User: The target is a GIY-YIG domain-containing protein from the Bacteroidota/Chlorobiota group: MTKFFTYILFSAKHNKHYFGHTSNLQKRISDHNSGLSTFTKKYLPWELIYFEEFDSRAEAMKREKFFKSYLGYKWLKQNKII

The starting nanobody is: QLQLVESGGGLVQAGGSMRLSCAASGFIRYQWMGWHRQAPGKQRELVAKIQFDKIDYDDSVKGRFTISRDNTKNTVYLQMNSLKVEDTAVYYCAALGIVRGTLKEYWGQGTQVTVSS

Co-folded model of the target and the binder:
């Protein structure tokens, strides 16, 4: 059964957060830190600071969109995730 | 490093109840945590998992087992009710955590649960 993840990366050097989803969390983080994404390579290095597991890509995508929203950002701050 | 220590196992009569505890040392911050079990001659299987307030159970234990977490004690529990001989297994606590920005899997040493008829 394939699992999906919503994740948060933090660049302490640049004080920047990145939100995404993936079916292979460890590989995706490695890809980001290897400079394989145009946007994220500008803010290397990245640390995984949070993730959630889901049974479907749709659920993980929905959670990612929530984190990127104003209410999601407040939720993350209230729970001291970011 | 995160360490997981299970307790609460033992011998119980069928129909009885038992509560397992999993004490975590070190930081746990919104981690995926779960209980697995391994019966003799079988592969280890996930029984229950909790992440934040999201909980899932294997179908074989729904309605009988309850997973919960006490964040003040850094402890996860598995309340097992209406126990059956088929629940006999070694029960393991597991966690997925983040260490220096990488995902790591942690396992306890296991606790034996034996259900006698």
């Amino acid at each position: 059964m394939t699992k999906f993840f919503t994740y948060i990366l933090f660049s302490a050097k640049h004080n920047k957060h990145y939100f995404g989803h993936t079916s292979n969390l460890q590989k995706r983080i490695s890809d980001h830190n290897s400079g394989l994404s145009t946007f994220t390579k500008k803010y290397l290095p990245w640390e995984l600071i949070y993730f959630e597991e889901f049974d479907s890509r749709a659920e993980a995508m929905k959670r990612e969109k929530f984190f990127k929203s104003y209410l999601g950002y407040k939720w993350l701050k209230q729970n001291k995730i970011i | 490093q995160l360490q997981l220590v299970e307790s609460g196992g033992g011998l119980v009569q069928a129909g009885g109840s038992m509560r397992l505890s999993c004490a975590a040392s070190g930081f746990i911050r919104y981690q995926w945590m779960g209980w697995h079990r391994q019966a003799p001659g079988k592969q280890r299987e996930l029984v229950a998992k909790i992440q934040f307030d999201k909980i899932d159970y294997d179908d074989s234990v729904k309605g009988r087992f309850t997973i919960s977490r006490d964040n003040t004690k850094n402890t996860v529990y598995l309340q097992m009710n209406s126990l059956k001989v088929e629940d006999t297994a070694v029960y393991y606590c597991a966690a997925l955590g983040i260490v220096r920005g990488t995902l790591k899997e942690y396992w306890g040493q296991g606790t034996q649960v034996t259900v006698s008829s």

Where do they meet?

Reply: The nanobody covers a target strand from Leu48 to Glu53, including the aromatic Tyr50 and Phe51, and reaches the target's Gln26, Trp75 and Asn79 on nearby helices. Numbering is sequential along each chain, with no antibody scheme. All structures here are modeled, so every effect on binding is a prediction, not a measurement.

User: What does mutating the binder's Gly101 to Leu in CDR3 do?

Reply: Predicted binding is weaker. Glycine only grazes the target's Glu47 and Leu48, and the leucine design has no reliable pose to explain the loss. The start remains the current lead.

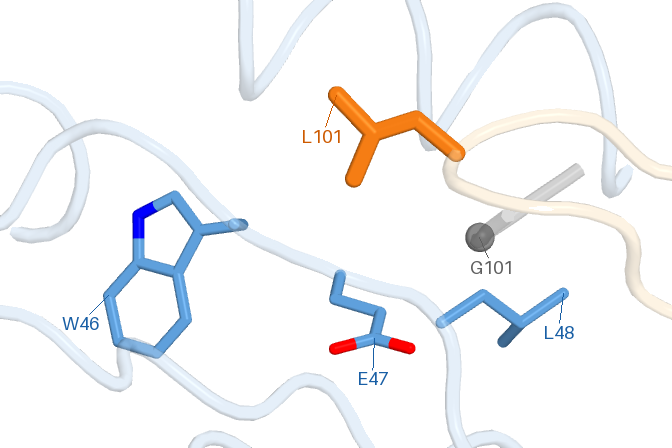
Gly101 to Leu near target Trp46, Glu47 and Leu48, with the old residue gray, the new orange and the target's residues blue. These views use one predicted model apiece and draw its polar contacts as dashes; the text counts only contacts that most of the models share.

User: And Arg29 to Asp in CDR1?

Reply: The calculation disfavors it, so arginine stays. It has no lasting target contact, and the mutant cannot be placed confidently, leaving the cause unclear.

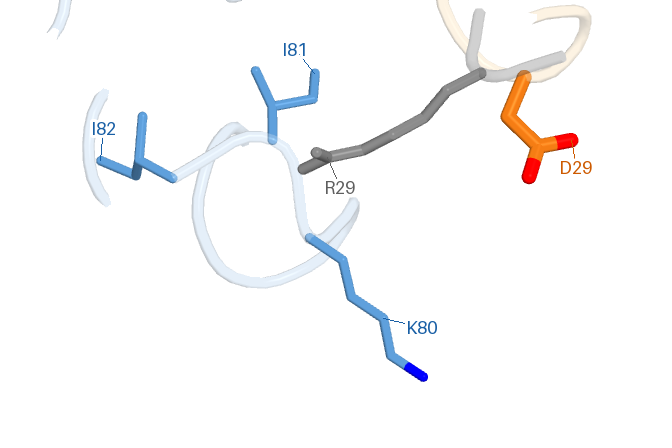
Arg29 to Asp near target Lys80, Ile81 and Ile82.

User: What about Trp32 to Leu in CDR1, with Gly101 to Asn?

Reply: Predicted binding is much stronger, and this design becomes the current lead. Asn101 rests against the target's Ile29 and hydrogen-bonds to the backbone of its Trp46 and Leu48, a job suited to a short amide. Leu32 keeps tryptophan's contact with target Glu53, though here not with Phe51. Either mutation could supply the gain.

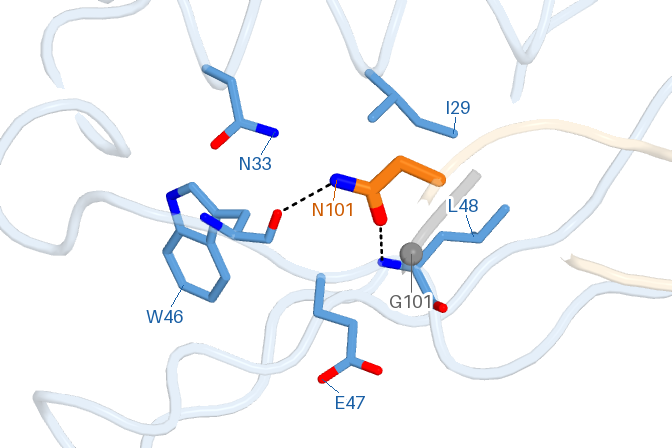
Gly101 to Asn near target Ile29, Trp46 and Leu48.

User: How does Leu96 to Lys in CDR3 fare?

Reply: It is predicted to be beneficial and joins the current lead. Like leucine, lysine lies against the target's Phe51, but it adds a salt bridge to Glu53. Its hydrocarbon stem and charged tip probably suit this pairing of a ring and an acid.

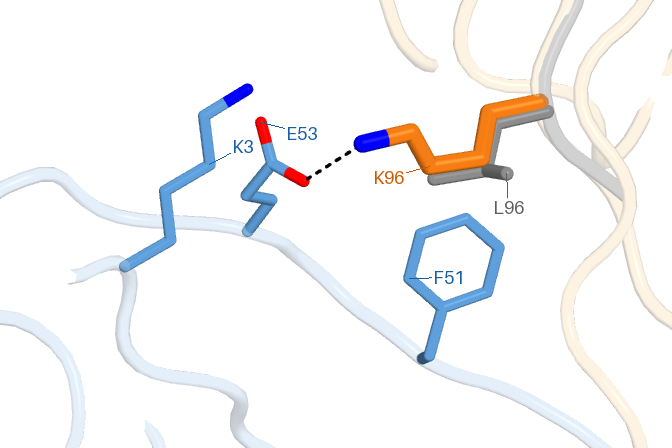
Leu96 to Lys near target Phe51 and Glu53.

User: And Arg29 to Lys, with Phe52 to Ile in CDR2?

Reply: Predicted binding is improved, and both are carried forward. Lys29 keeps the hydrogen bond that arginine by now makes to the target's Asn79 backbone. The smaller Ile52 holds target Tyr50, Trp75 and Asn79 but releases Ile81. The binder's Asp53 and Tyr30 also gain hydrogen bonds to target Trp75 and Asn79, respectively. The loops may fit better, though neither mutation is isolated.

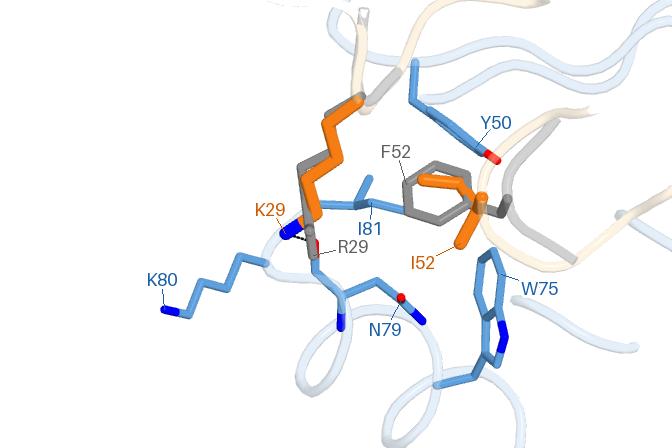
Phe52 to Ile and Arg29 to Lys near target Tyr50, Trp75 and Asn79.

User: What happens with Asn101 to Tyr?

Reply: Predicted binding is reduced, so asparagine stays. Tyrosine touches and hydrogen-bonds to the target's Glu47 but gives up Ile29 and the Leu48 backbone. The ring may be too large to sit where asparagine does.

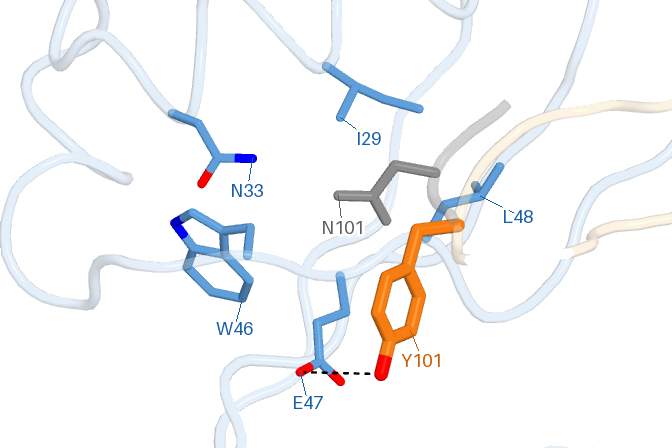
Asn101 to Tyr near target Ile29, Glu47 and Leu48.

User: Suppose Tyr30 to Leu in CDR1 accompanies Leu103 to Ile in CDR3?

Reply: That design is disfavored by the calculation. Tyr30 lies against the target's Lys80 and Ile81 and hydrogen-bonds to the Asn79 and Lys80 backbone, all of which leucine loses. Ile103 retains target Leu25 and Phe51 and gains a backbone hydrogen bond to Gln26, but loses Phe5. Both mutations may contribute, and neither is kept.

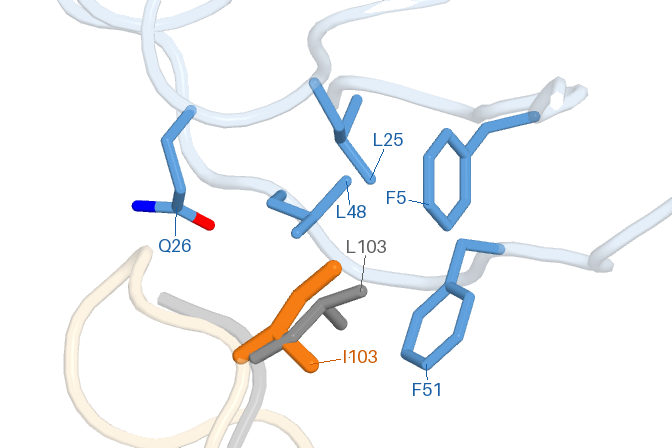
Leu103 to Ile near target Phe5, Leu25, Gln26 and Phe51.

User: What about Lys29 to Asp with Tyr30 to His?

Reply: The pair is predicted to be roughly neutral, and the current lead stands. Asp29 loses the bond to the target's Asn79 backbone, while His30 keeps its own and contacts target Tyr50 and Ile81. Another polar ring can apparently do much of tyrosine's work.

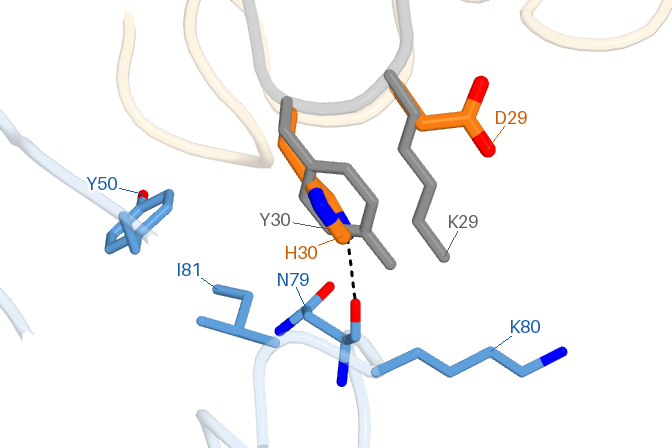
Tyr30 to His and Lys29 to Asp near target Tyr50, Asn79 and Ile81.

User: And Lys96 to His with Asn101 to Pro?

Reply: Predicted binding is far weaker than for the current lead. No dependable pose emerges, so any explanation is tentative. Histidine, shorter and mostly uncharged, is a poorer partner for the target's Glu53, and proline cannot donate a hydrogen bond to its Leu48 backbone.

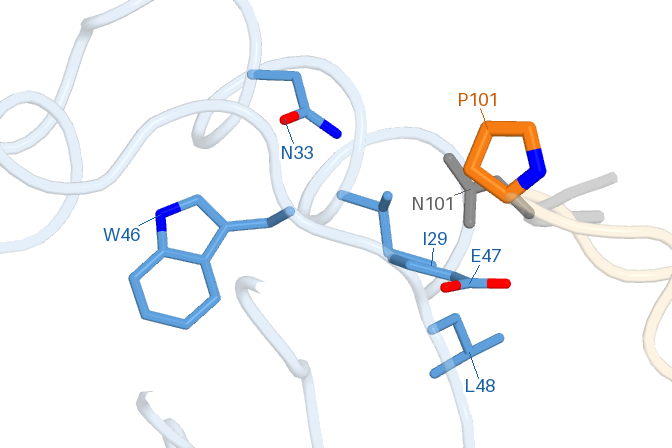
Asn101 to Pro near target Ile29 and Leu48.

User: What does Leu32 to Lys do?

Reply: It is predicted to be strongly deleterious, so leucine stays. Lysine forms a salt bridge with the target's Glu53 but loses leucine's packing against Phe51 and Glu53. The binder's Lys96 already pairs with that acid, so a second positive charge probably cannot repay the lost nonpolar contact.

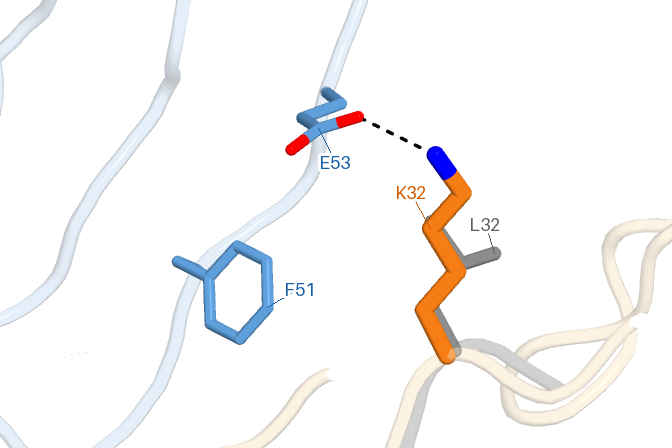
Leu32 to Lys near target Phe51 and Glu53.

User: How about Tyr30 to Ala with Asn101 to Ser?

Reply: Predicted binding is reduced, and both are dropped. Alanine loses tyrosine's hold on the target from Asn79 to Ile81. Serine keeps the bond to the target's Leu48 backbone but touches Glu47 instead of Ile29. Shortening either side chain could be costly.

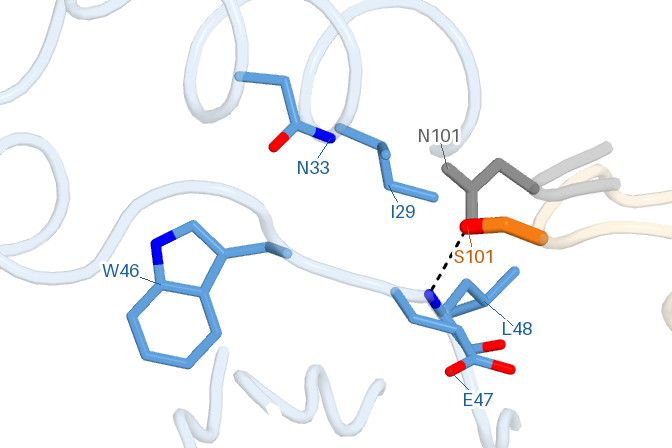
Asn101 to Ser near target Ile29, Glu47 and Leu48.

User: And Lys29 to Arg, with Gln51 to Asp in CDR2?

Reply: The calculation strongly disfavors this design. Gln51 hydrogen-bonds to the target's Phe51 backbone, whereas aspartate loses that bond and puts negative charge beside target Glu52. Arg29 loses target Asn79 and merely brushes Ile49. Repulsion and the lost bonds are plausible causes, though their shares are unknown. The current lead stands.

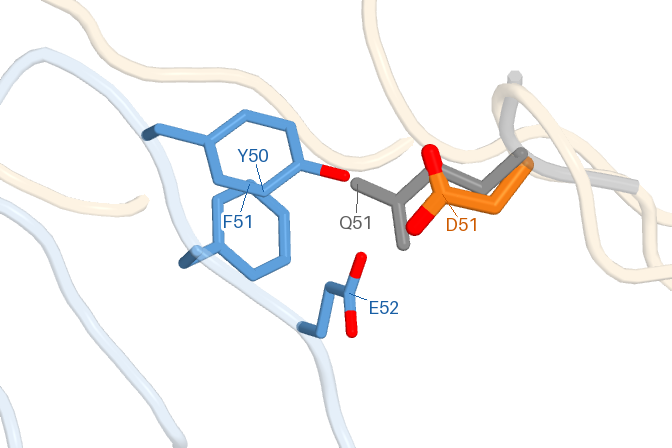
Gln51 to Asp near target Phe51 and Glu52.

User: What comes of Asn101 to Asp with Leu103 to Ala?

Reply: Predicted binding is weaker, so neither is kept. Aspartate preserves asparagine's contacts with the target's Ile29 and Leu48, while alanine retains target Phe51 but no longer reaches Phe5 or Leu25. That suggests lost hydrophobic packing, although the new charge may also matter.

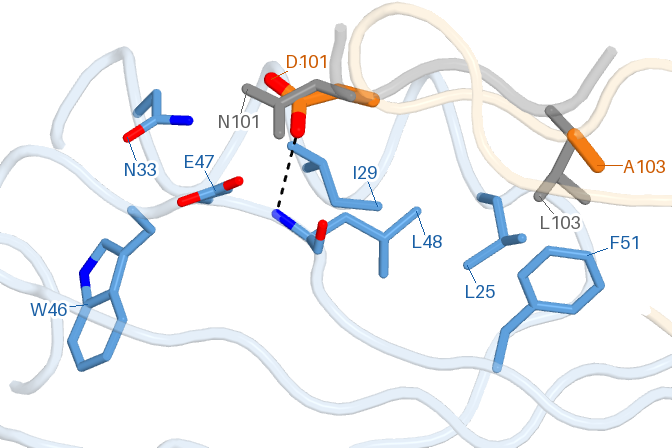
Asn101 to Asp and Leu103 to Ala near target Leu25, Ile29, Leu48 and Phe51.

User: What about Gln51 to Ala with Ile52 to Thr?

Reply: Predicted binding is greatly reduced relative to the current lead. Alanine cannot make glutamine's bond to the target's Phe51 backbone. Threonine still touches target Trp75 and Asn79 but trades packing against Tyr50 for a hydrogen bond. Both the missing backbone bond and a polar group among aromatics may hurt.

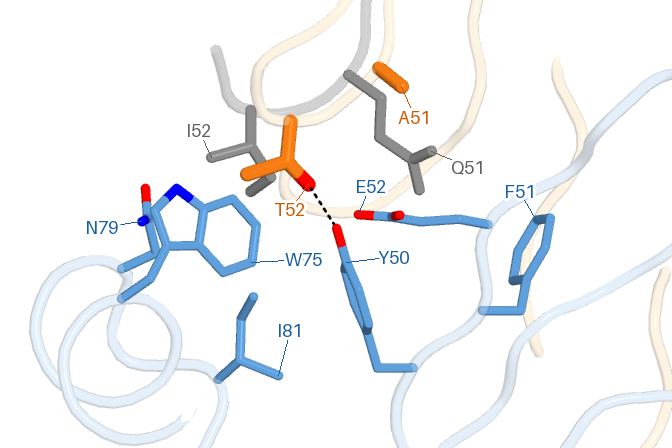
Ile52 to Thr and Gln51 to Ala near target Tyr50, Phe51 and Trp75.

User: And Leu32 to Glu, with Gly97 to Pro in CDR3?

Reply: Together they are predicted to be highly deleterious, and neither is kept. Glutamate replaces leucine's packing with a like charge beside the target's Glu53. Proline loses glycine's faint contact with target Phe51 and may distort CDR3, since the binder's Lys96 and Asn101 also lose their packing.

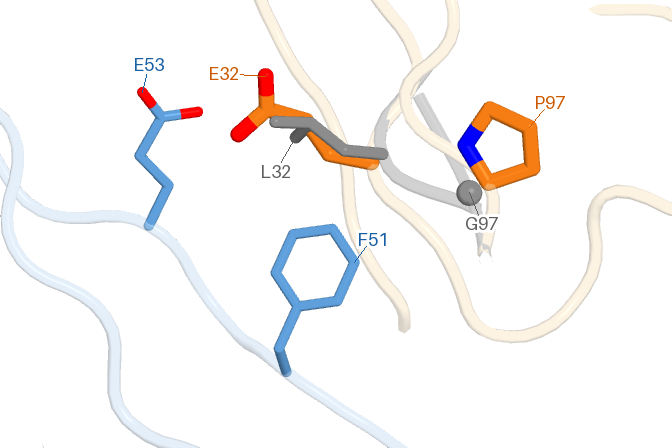
Leu32 to Glu and Gly97 to Pro near target Phe51 and Glu53.

User: How does Ile52 to Tyr with Asn101 to Met fare?

Reply: Predicted binding is much weaker than for the current lead. Tyrosine gains the target's Ile81 and a bond to its Asn79 backbone but leaves Tyr50. Methionine touches target Glu47, losing Ile29 and the Leu48 backbone bond. Extra bulk may fit poorly at either position.

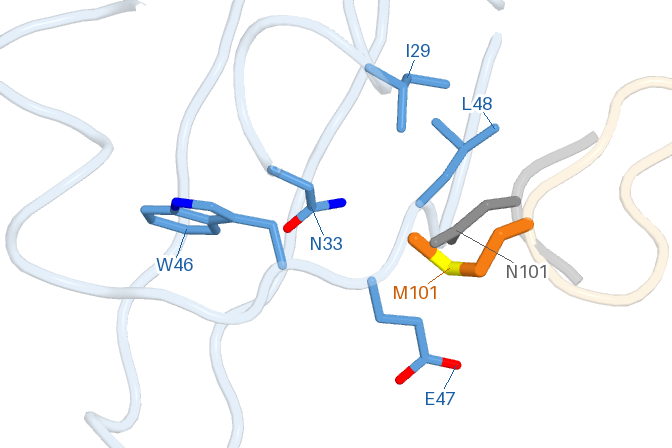
Asn101 to Met near target Ile29, Glu47 and Leu48.

User: Which design comes out best overall?

Reply: It combines Arg29 to Lys, Trp32 to Leu, Phe52 to Ile, Leu96 to Lys and Gly101 to Asn. Its interface is modeled confidently, and predicted binding is much stronger than at the start. Its sequence is: QLQLVESGGGLVQAGGSMRLSCAASGFIKYQLMGWHRQAPGKQRELVAKIQIDKIDYDDSVKGRFTISRDNTKNTVYLQMNSLKVEDTAVYYCAAKGIVRNTLKEYWGQGTQVTVSS

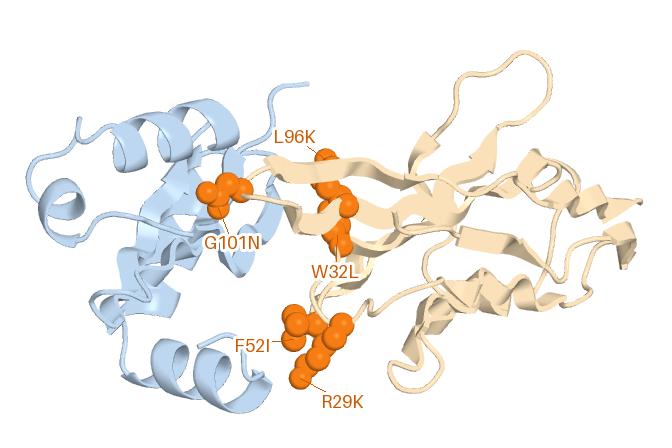
The final complex, with the target pale blue, the binder pale orange and side chains that differ from the start as orange spheres.

User: What does this target want from a binder?

Reply: The predictions favor nonpolar cover around the target's Phe51, supplied by the binder's Leu32, Ile98 and Leu103, with Lys96 adding both packing and a salt bridge to target Glu53. They favor amides at binder positions 51 and 101 that bond to the target strand's backbone, a compact hydrophobic residue at 52 against target Tyr50 and Trp75, and a hydrogen-bonding ring at 30 near target Asn79.

They disfavor designs with charge at binder position 32, an acid at 51, bulk at 101, proline at 97 or 101, or alanine at 30, 51 or 103. Many of these preferences rest on paired mutations. The most direct predictions are for lysine at 96, against lysine at 32, and against leucine or tyrosine at 101.